# An antibody Fv against an Lrp/AsnC family regulator

The target is an Lrp/AsnC family transcriptional regulator from Phyllobacteriaceae, possibly a single domain of it.

Target sequence: MKCVFVQFRCRPGTTYDVADEIARREIHSELYSTSGEYDLLAKLYIPEEEDIGRFINDRLLDIDGIERSLTTLTFRAF

Starting Fv: VH: QVQLQESGPGLVKPSETLSLTCTVSGGSISASYVSWGWIRQPPGKGLEWIGSILHTGRTKYNPSLKSRVTISVDTSKNQFSLKMNSMTAADTAVYYCAREEDDIDDGLVMVIRNFFAYWGQGTLVTVSS VL: QSALTQPPSVSGAPGQRVAISCTGSSANIGSGDGVHWYQQLPRTAPKLLIYGDDKRASGVPDRFSGSQSGTSASLVITGLQPEDEADYFCQSRDDSLKTKVFGTGTKVTVL

Computed backbone of the complex, before any changes:
């Protein structure tokens, strides 16, 4: 399993609707609302054989209310 | 280069169902960061988004049309399709298929834009008895 | 029924500048979703010109430019050419209608 973090910036007033839809899809291990440039932070475990961009695109990026996402790759857990 | 081509009947009787297919060539319908859309234009008038589909089968529809529209995808044929029930004279239009895109940087930063980068040539559908 | 209003027509002589407005609301252009612009030559499909307010699509000359401010957007054509005679449409997301909306269209005439 590959661990990645995805941050979402949401249109004003849509953040909790987006969070509810992410939660309904049940593909994240953790999901938080955050301060700063982004509104949500999701932790994902992606199968090693999967393309990270395709996995995220197919499962998350069609959710209404998302304006922008940033994917942070990880290399090693400590 | 990606090309899109609409196919289907040019004439539909009132109350019947329109069925159109868009064939994608020069690229895969399963490409990441794109959606596949239907847009229509009544003669001499503006454009109306009907709906869009991902290669996964997940759809979004214009709420004003949602009750009578179904969009589907067949990835093995590199095609997606439109069905629109209960056609009336007001549905007479040129129907376009298009590839919808977002702004992407290196697969890591995605800016959701939903612009229509590639269009089919369009097919006129007339609703008449 | 369009949430985005454009002037029906604008005109200019060759070499002149024309501007096309796209007037919306806080529910669409004002939400910061990005405005896109399309050129439609007679009896052809629309072609993308500008996306994300101000980014030119591949192959579009730099005499086409876009901007957005408040609840309005503008497409500017400088150095107007005979081949620019076409219909132009803006596009935005509308959060109230929960749909994608196109502008009413503007015919550009080259005198």
């Amino acid at each position: 399993m590959k661990c990645v973090f995805v941050q979402f910036r949401c249109r004003p007033g849509t953040t909790y609707d987006v969070a509810d839809e992410i939660a309904r899809r049940e593909i994240h291990s953790e999901l938080y609302s955050t301060s700063g440039e982004y509104d949500l932070l999701a932790k994902l475990y992606i199968p090693e054989e999967e393309d990270i961009g395709r996995f995220i695109n197919d499962r998350l990026l069609d959710i209404d209310g998302i304006e922008r996402s940033l994917t942070t790759l990880t290399f090693r857990a400590f | 280069q990606v090309q899109l081509q609409e196919s289907g009947p040019g004439l539909v009787k009132p109350s019947e169902t329109l069925s159109l297919t868009c064939t994608v060539s020069g690229g895969s319908i399963s490409a990441s960061y794109v959606s596949w859309g239907w847009i229509r234009q009544p003669p001499g008038k503006g454009l109306e988004w009907i709906g869009s589909i991902l290669h996964t089968g997940r759809t979004k529809y214009n709420p004003s049309l949602k009750s009578r529209v179904t969009i589907s995808v067949d990835t093995s044929k590199n095609q997606f399709s439109l069905k629109m029930n209960s056609m009336t004279a007001a549905d007479t239009a040129v129907y376009y298929c298009a590839r919808e895109e977002d702004d992407i940087d290196d697969g890591l930063v995605m800016v959701i834009r939903n612009f229509f980068a590639y269009w089919g040539q369009g097919t006129l559908v007339t609703v008449s008895s | 029924q369009s949430a985005l209003t454009q002037p029906p027509s604008v005109s200019g002589a060759p070499g002149q500048r024309v501007a096309i407005s796209c007037t919306g609301s806080s529910a669409n252009i004002g939400s910061g979703d990005g405005v896109h612009w399309y050129q439609q030559l007679p009896r052809t499909a629309p072609k993308l010109l500008i996306y994300g307010d101000d980014k030119r699509a591949s192959g579009v000359p730099d005499r086409f430019s876009g901007s957005q401010s408040g609840t309005s957007a503008s497409l500017v054509i400088t150095g107007l050419q005979p081949e620019d005679e076409a219909d132009y449409f803006c596009q935005s997301r509308d959060d109230s209608l929960k749909t994608k909306v196109f502008g009413t269209g503007t015919k550009v005439t080259v005198l």

H: and L: mark the binder's heavy and light chains, each numbered sequentially, and unprefixed residues belong to the target. All structures and binding effects here are model predictions, and experiments might disagree.

CDR-H3 pairs backbone to backbone with the target strand running from E67 to T71. CDR-H1 and CDR-H2 rest against the helix carrying R54, N57 and D58 and the loop after it, while the light chain meets R11 and D64. Each variant is compared with its parent, the best design so far.

## The helix and its surroundings

H:T56 packs against D58, and L:D95 forms a salt bridge with R11. Does H:T56G + L:D95S disrupt association with the target?

Yes, severe disruption is predicted, with no reliable pose. Lost packing, lost charge pairing or both could be responsible.

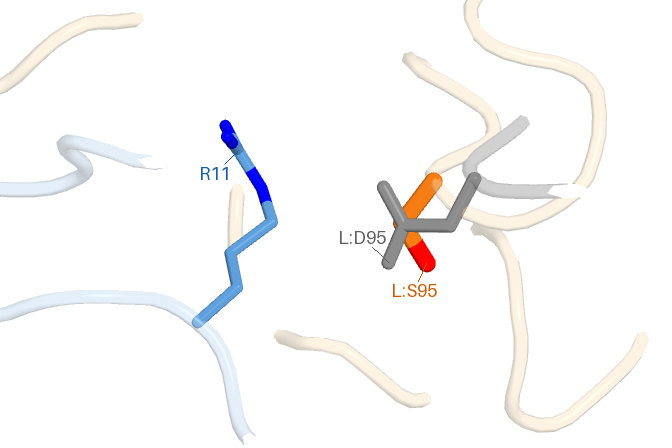
L:D95S beside R11, with the old side chain gray, the new one orange and target residues blue. These views use one predicted model apiece and draw its polar contacts as dashes; the text follows the consensus of the predictions, so the two can differ.

H:S32 grazes R54, while H:I112 packs against I66 and E67 and pairs with the E67 backbone. Would H:S32T + H:I112F bind any differently from the parent?

Yes, more weakly in the prediction. The model cannot place the variant confidently. A rigid ring may fit poorly beside the strand, but the threonine could also contribute.

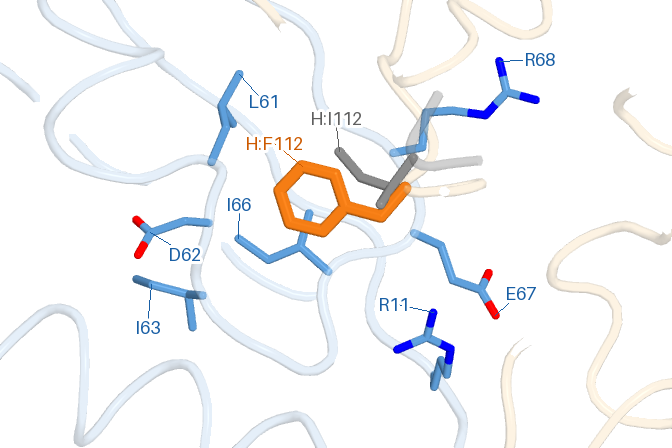
H:I112F near I66 and E67, overlaid on the parent's pose.

H:Y33 lies against G53 and N57, and H:V111 against R68. If I order H:Y33F + H:V111L, should I expect better or worse binding?

Much worse is expected, and no convincing pose emerges. Both changes look conservative, yet one removes a hydroxyl and the other reshapes a side chain on the paired strand.

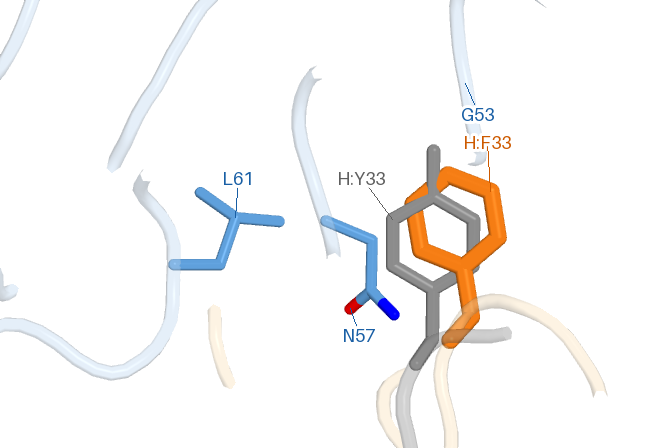
H:Y33F beside G53, N57 and L61.

H:S32 makes only glancing contact with R54. Does H:S32L disrupt association?

No, it is predicted to promote association, and this variant becomes the parent. Leucine packs against G53, R54 and N57, while H:Y33 gives up its G53 contact. Glycine leaves the helix surface exposed, and a larger nonpolar side chain probably covers it better.

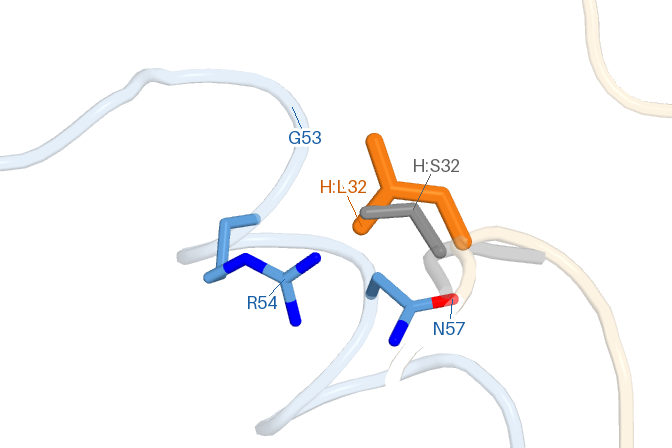
H:S32L beside G53, R54 and N57.

H:L32 now covers that patch, and L:R93, in CDR-L3, forms a salt bridge with D64 while resting against the like-charged R11. Would H:L32Q + L:R93W bind any differently?

Yes, far more weakly by prediction, with its placement uncertain. Any relief of repulsion from R11 seems outweighed by a more polar helix contact, the missing salt bridge or tryptophan's bulk.

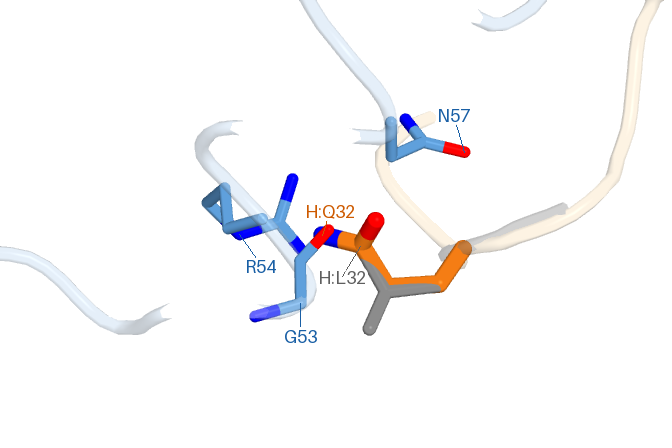
H:L32Q near G53, R54 and N57, overlaid on the parent's pose.

Next to H:L32 on the helix, H:Y33 packs against N57 and makes a backbone hydrogen bond to it. Is H:L32I + H:Y33L a better or worse choice to order?

Far worse, as modelled, and it finds no dependable pose. Both positions stay hydrophobic, so branching or the aromatic ring may matter.

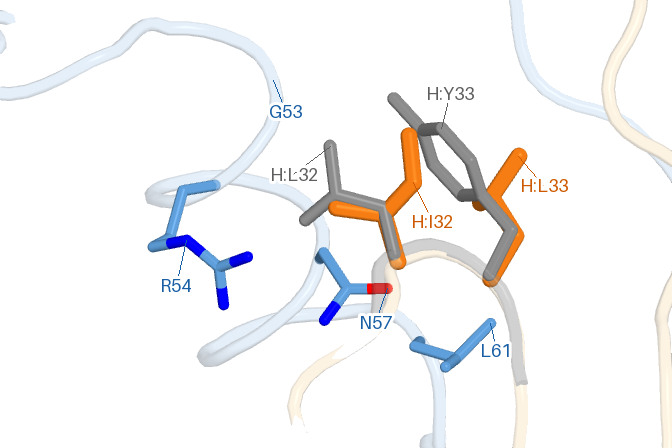
H:L32I + H:Y33L near G53, R54, N57 and L61, overlaid on the parent's pose.

## The strand and nearby loops

In this parent, H:L108 holds T71 through a backbone hydrogen bond. Does H:L108W disrupt association?

Yes, predicted association weakens. Tryptophan keeps the bond and adds packing on T71 and L73, but H:L32 loses G53 and H:V111 loses R68. The large ring may shift the binder, trading away contacts elsewhere.

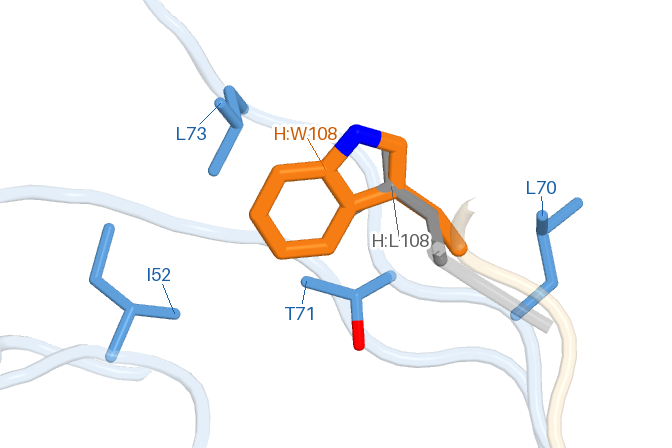
H:L108W beside T71 and L73.

In CDR-L1, L:G32 brushes E67, while L:D33 packs and forms a salt bridge with R11 but sits near the like-charged E67. Would L:G32N + L:D33F alter binding?

Yes, it is computed to bind more weakly. Asparagine hydrogen-bonds to E67, phenylalanine packs on R11 and E67, and H:K60 gains a salt bridge with D64. However, the L:D33 salt bridge disappears and L:R93 leaves R11. The contacts do not clearly explain the net loss.

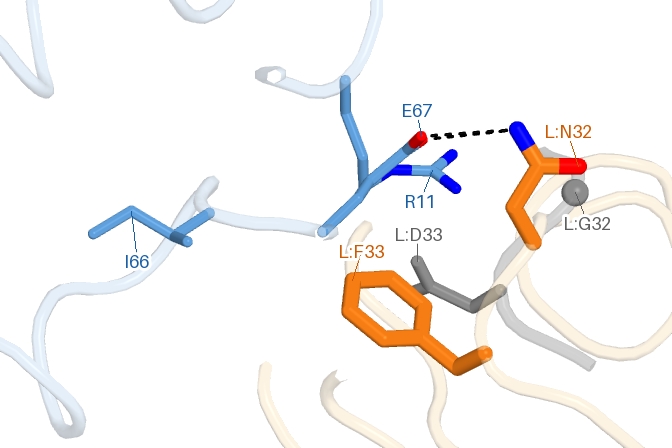
L:G32N + L:D33F beside R11, I66 and E67.

H:L32 covers the helix, and H:I112 lies against I66 and E67. Should I expect better or worse binding from H:L32S + H:I112G?

Much worse is predicted, with no trustworthy pose. Returning to serine undoes an earlier gain, and glycine may further cost packing and loosen the paired backbone.

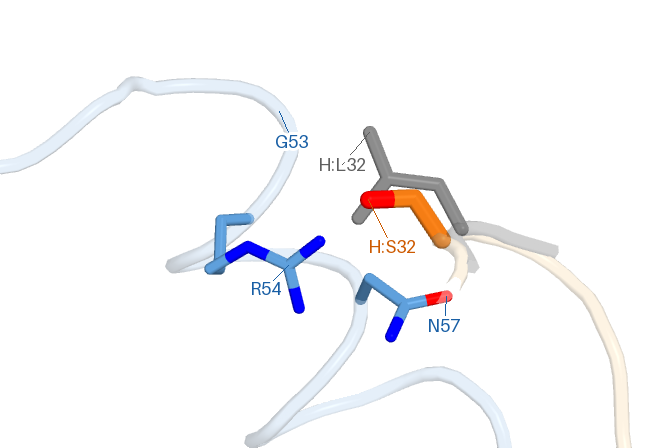
H:L32S near G53, R54 and N57, overlaid on the parent's pose.

## Heavy-chain contacts along the helix and strand

H:Y33 holds N57. H:R58 forms a salt bridge with D62, hydrogen-bonds to the D58 backbone and leans on the like-charged R25. Does H:Y33F + H:R58H disrupt association?

Yes, heavily in the prediction, leaving the pose unresolved. Histidine is shorter and mostly neutral, so it probably cannot replace the salt bridge. H:Y33F again accompanies a loss, though never by itself.

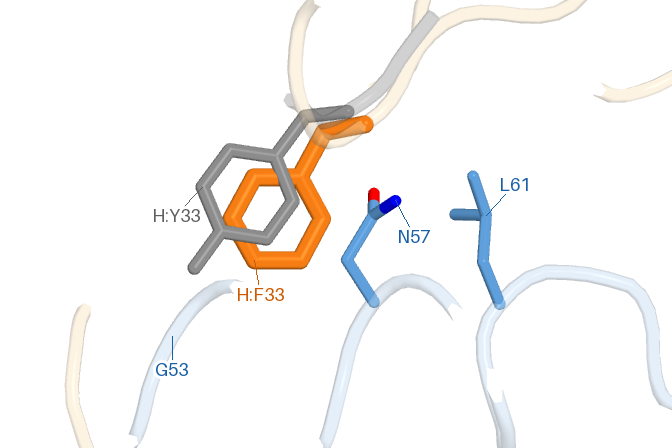
H:Y33F near G53, N57 and L61, overlaid on the parent's pose.

H:S30 makes a backbone hydrogen bond to R54, while H:S35 has no persistent target contact. Would H:S30G + H:S35G bind any differently?

Yes, far more weakly as computed, with no settled placement. Glycine can still make backbone bonds, so added flexibility in CDR-H1 is a plausible cause.

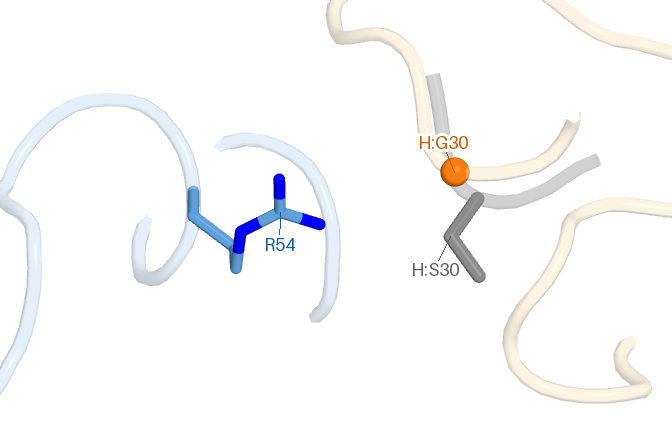
H:S30G beside R54.

H:S30 and H:L108 make backbone bonds to R54 and T71, respectively. Would ordering H:S30R + H:L108I get me better or worse binding?

Predicted binding drops sharply, and the model is unsure where the variant sits. Arginine may repel R54, or isoleucine's branching may disturb the strand pairing.

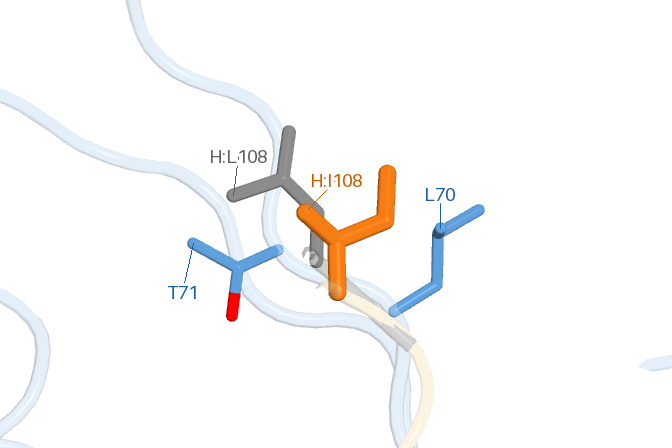
H:L108I beside L70 and T71.

## The target loop around D62 and its neighbors

H:E101 has no lasting target contact, and H:I112 packs on I66 and E67 while pairing with the E67 backbone. Does H:E101S + H:I112R disrupt association?

No, association is predicted to improve greatly, and both changes carry forward. Arginine keeps the E67 pairing and packing and hydrogen-bonds to the backbone of L61, I63 and I66, although L:D33 loses its salt bridge with R11.

The loop's carbonyl oxygens likely suit arginine's long, hydrogen-donating side chain, which phenylalanine and glycine cannot imitate. H:S101 stays off the target, but removing a negative charge may also help.

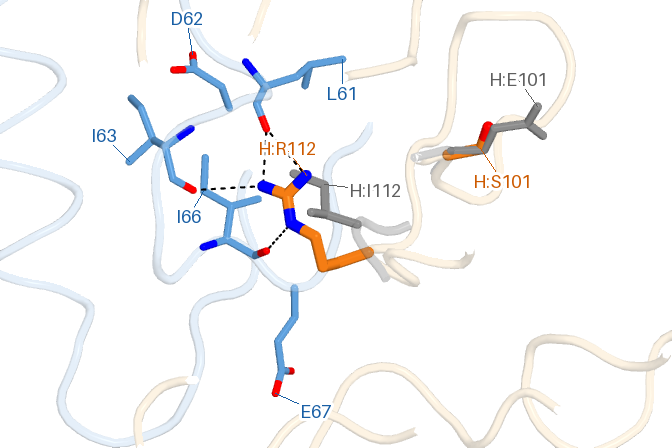
H:E101S + H:I112R, with target residues L61, D62, I63, I66 and E67.

L:S31 only skims E67. Would L:S31N bind any differently from the new parent?

Yes, far more weakly in the model. Asparagine just brushes R11 and E67, and L:D95 gains packing on R11. Meanwhile, L:D33 approaches the like-charged E67 and H:R112 loses its bond to I63. These shifts may contribute, but hardly explain so large a drop.

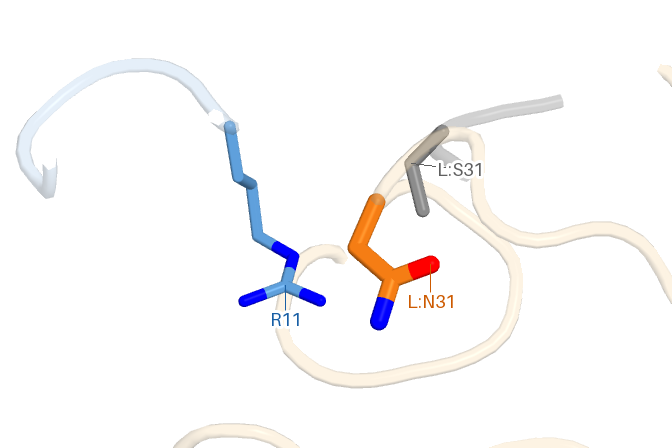
L:S31N near R11.

H:T56 packs against D58, and H:D103 makes no steady target contact. Is H:T56V + H:D103E a better or worse one to order?

Better; predicted binding improves, and both changes are kept. Valine retains the D58 contact, H:H55 gains packing there, and H:E103 stays off the target. Threonine's shape may matter more than its hydroxyl, though neither change is tested alone.

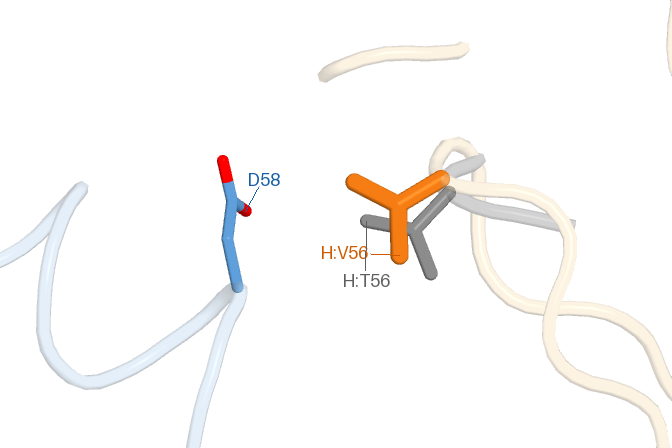
H:T56V beside D58.

## The whole interface

The best design carries H:S32L + H:T56V + H:E101S + H:D103E + H:I112R. It is predicted to bind far better than the start, with a confidently modelled interface.

Final Fv: VH: QVQLQESGPGLVKPSETLSLTCTVSGGSISALYVSWGWIRQPPGKGLEWIGSILHVGRTKYNPSLKSRVTISVDTSKNQFSLKMNSMTAADTAVYYCARESDEIDDGLVMVRRNFFAYWGQGTLVTVSS VL: QSALTQPPSVSGAPGQRVAISCTGSSANIGSGDGVHWYQQLPRTAPKLLIYGDDKRASGVPDRFSGSQSGTSASLVITGLQPEDEADYFCQSRDDSLKTKVFGTGTKVTVL

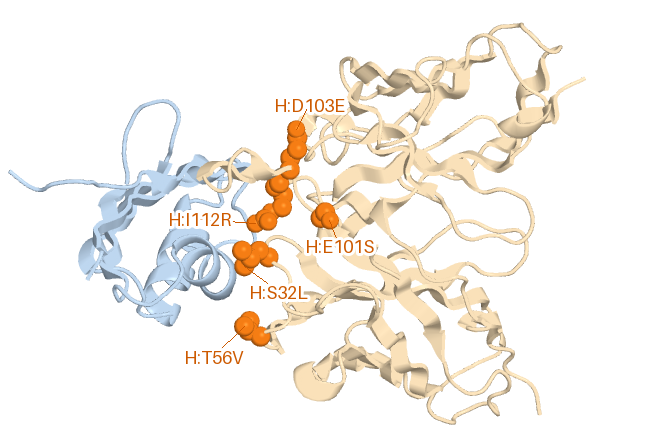
The final complex, with the target pale blue, the binder pale orange and side chains that differ from the start as orange spheres.

What does this target want from a binder?

The predictions favor a CDR-H3 whose H:L108, H:M110 and H:R112 pair with the backbone of T71, S69 and E67, with the arginine also donating hydrogen bonds to the L61–I66 loop. On the helix, they favor leucine at H:32, the best-isolated gain, beside H:Y33, with H:H55 and a compact branched side chain at H:56 against D58. The best design also keeps the salt bridges from H:R58 to D62 and from L:D95 to R11.

They argue against tryptophan at H:108 and asparagine at L:31. Less certainly, since these changes come in pairs, they discourage new glycines in the binding loops, replacing H:S30 or H:Y33, and removing charged partners of R11, D62 or D64.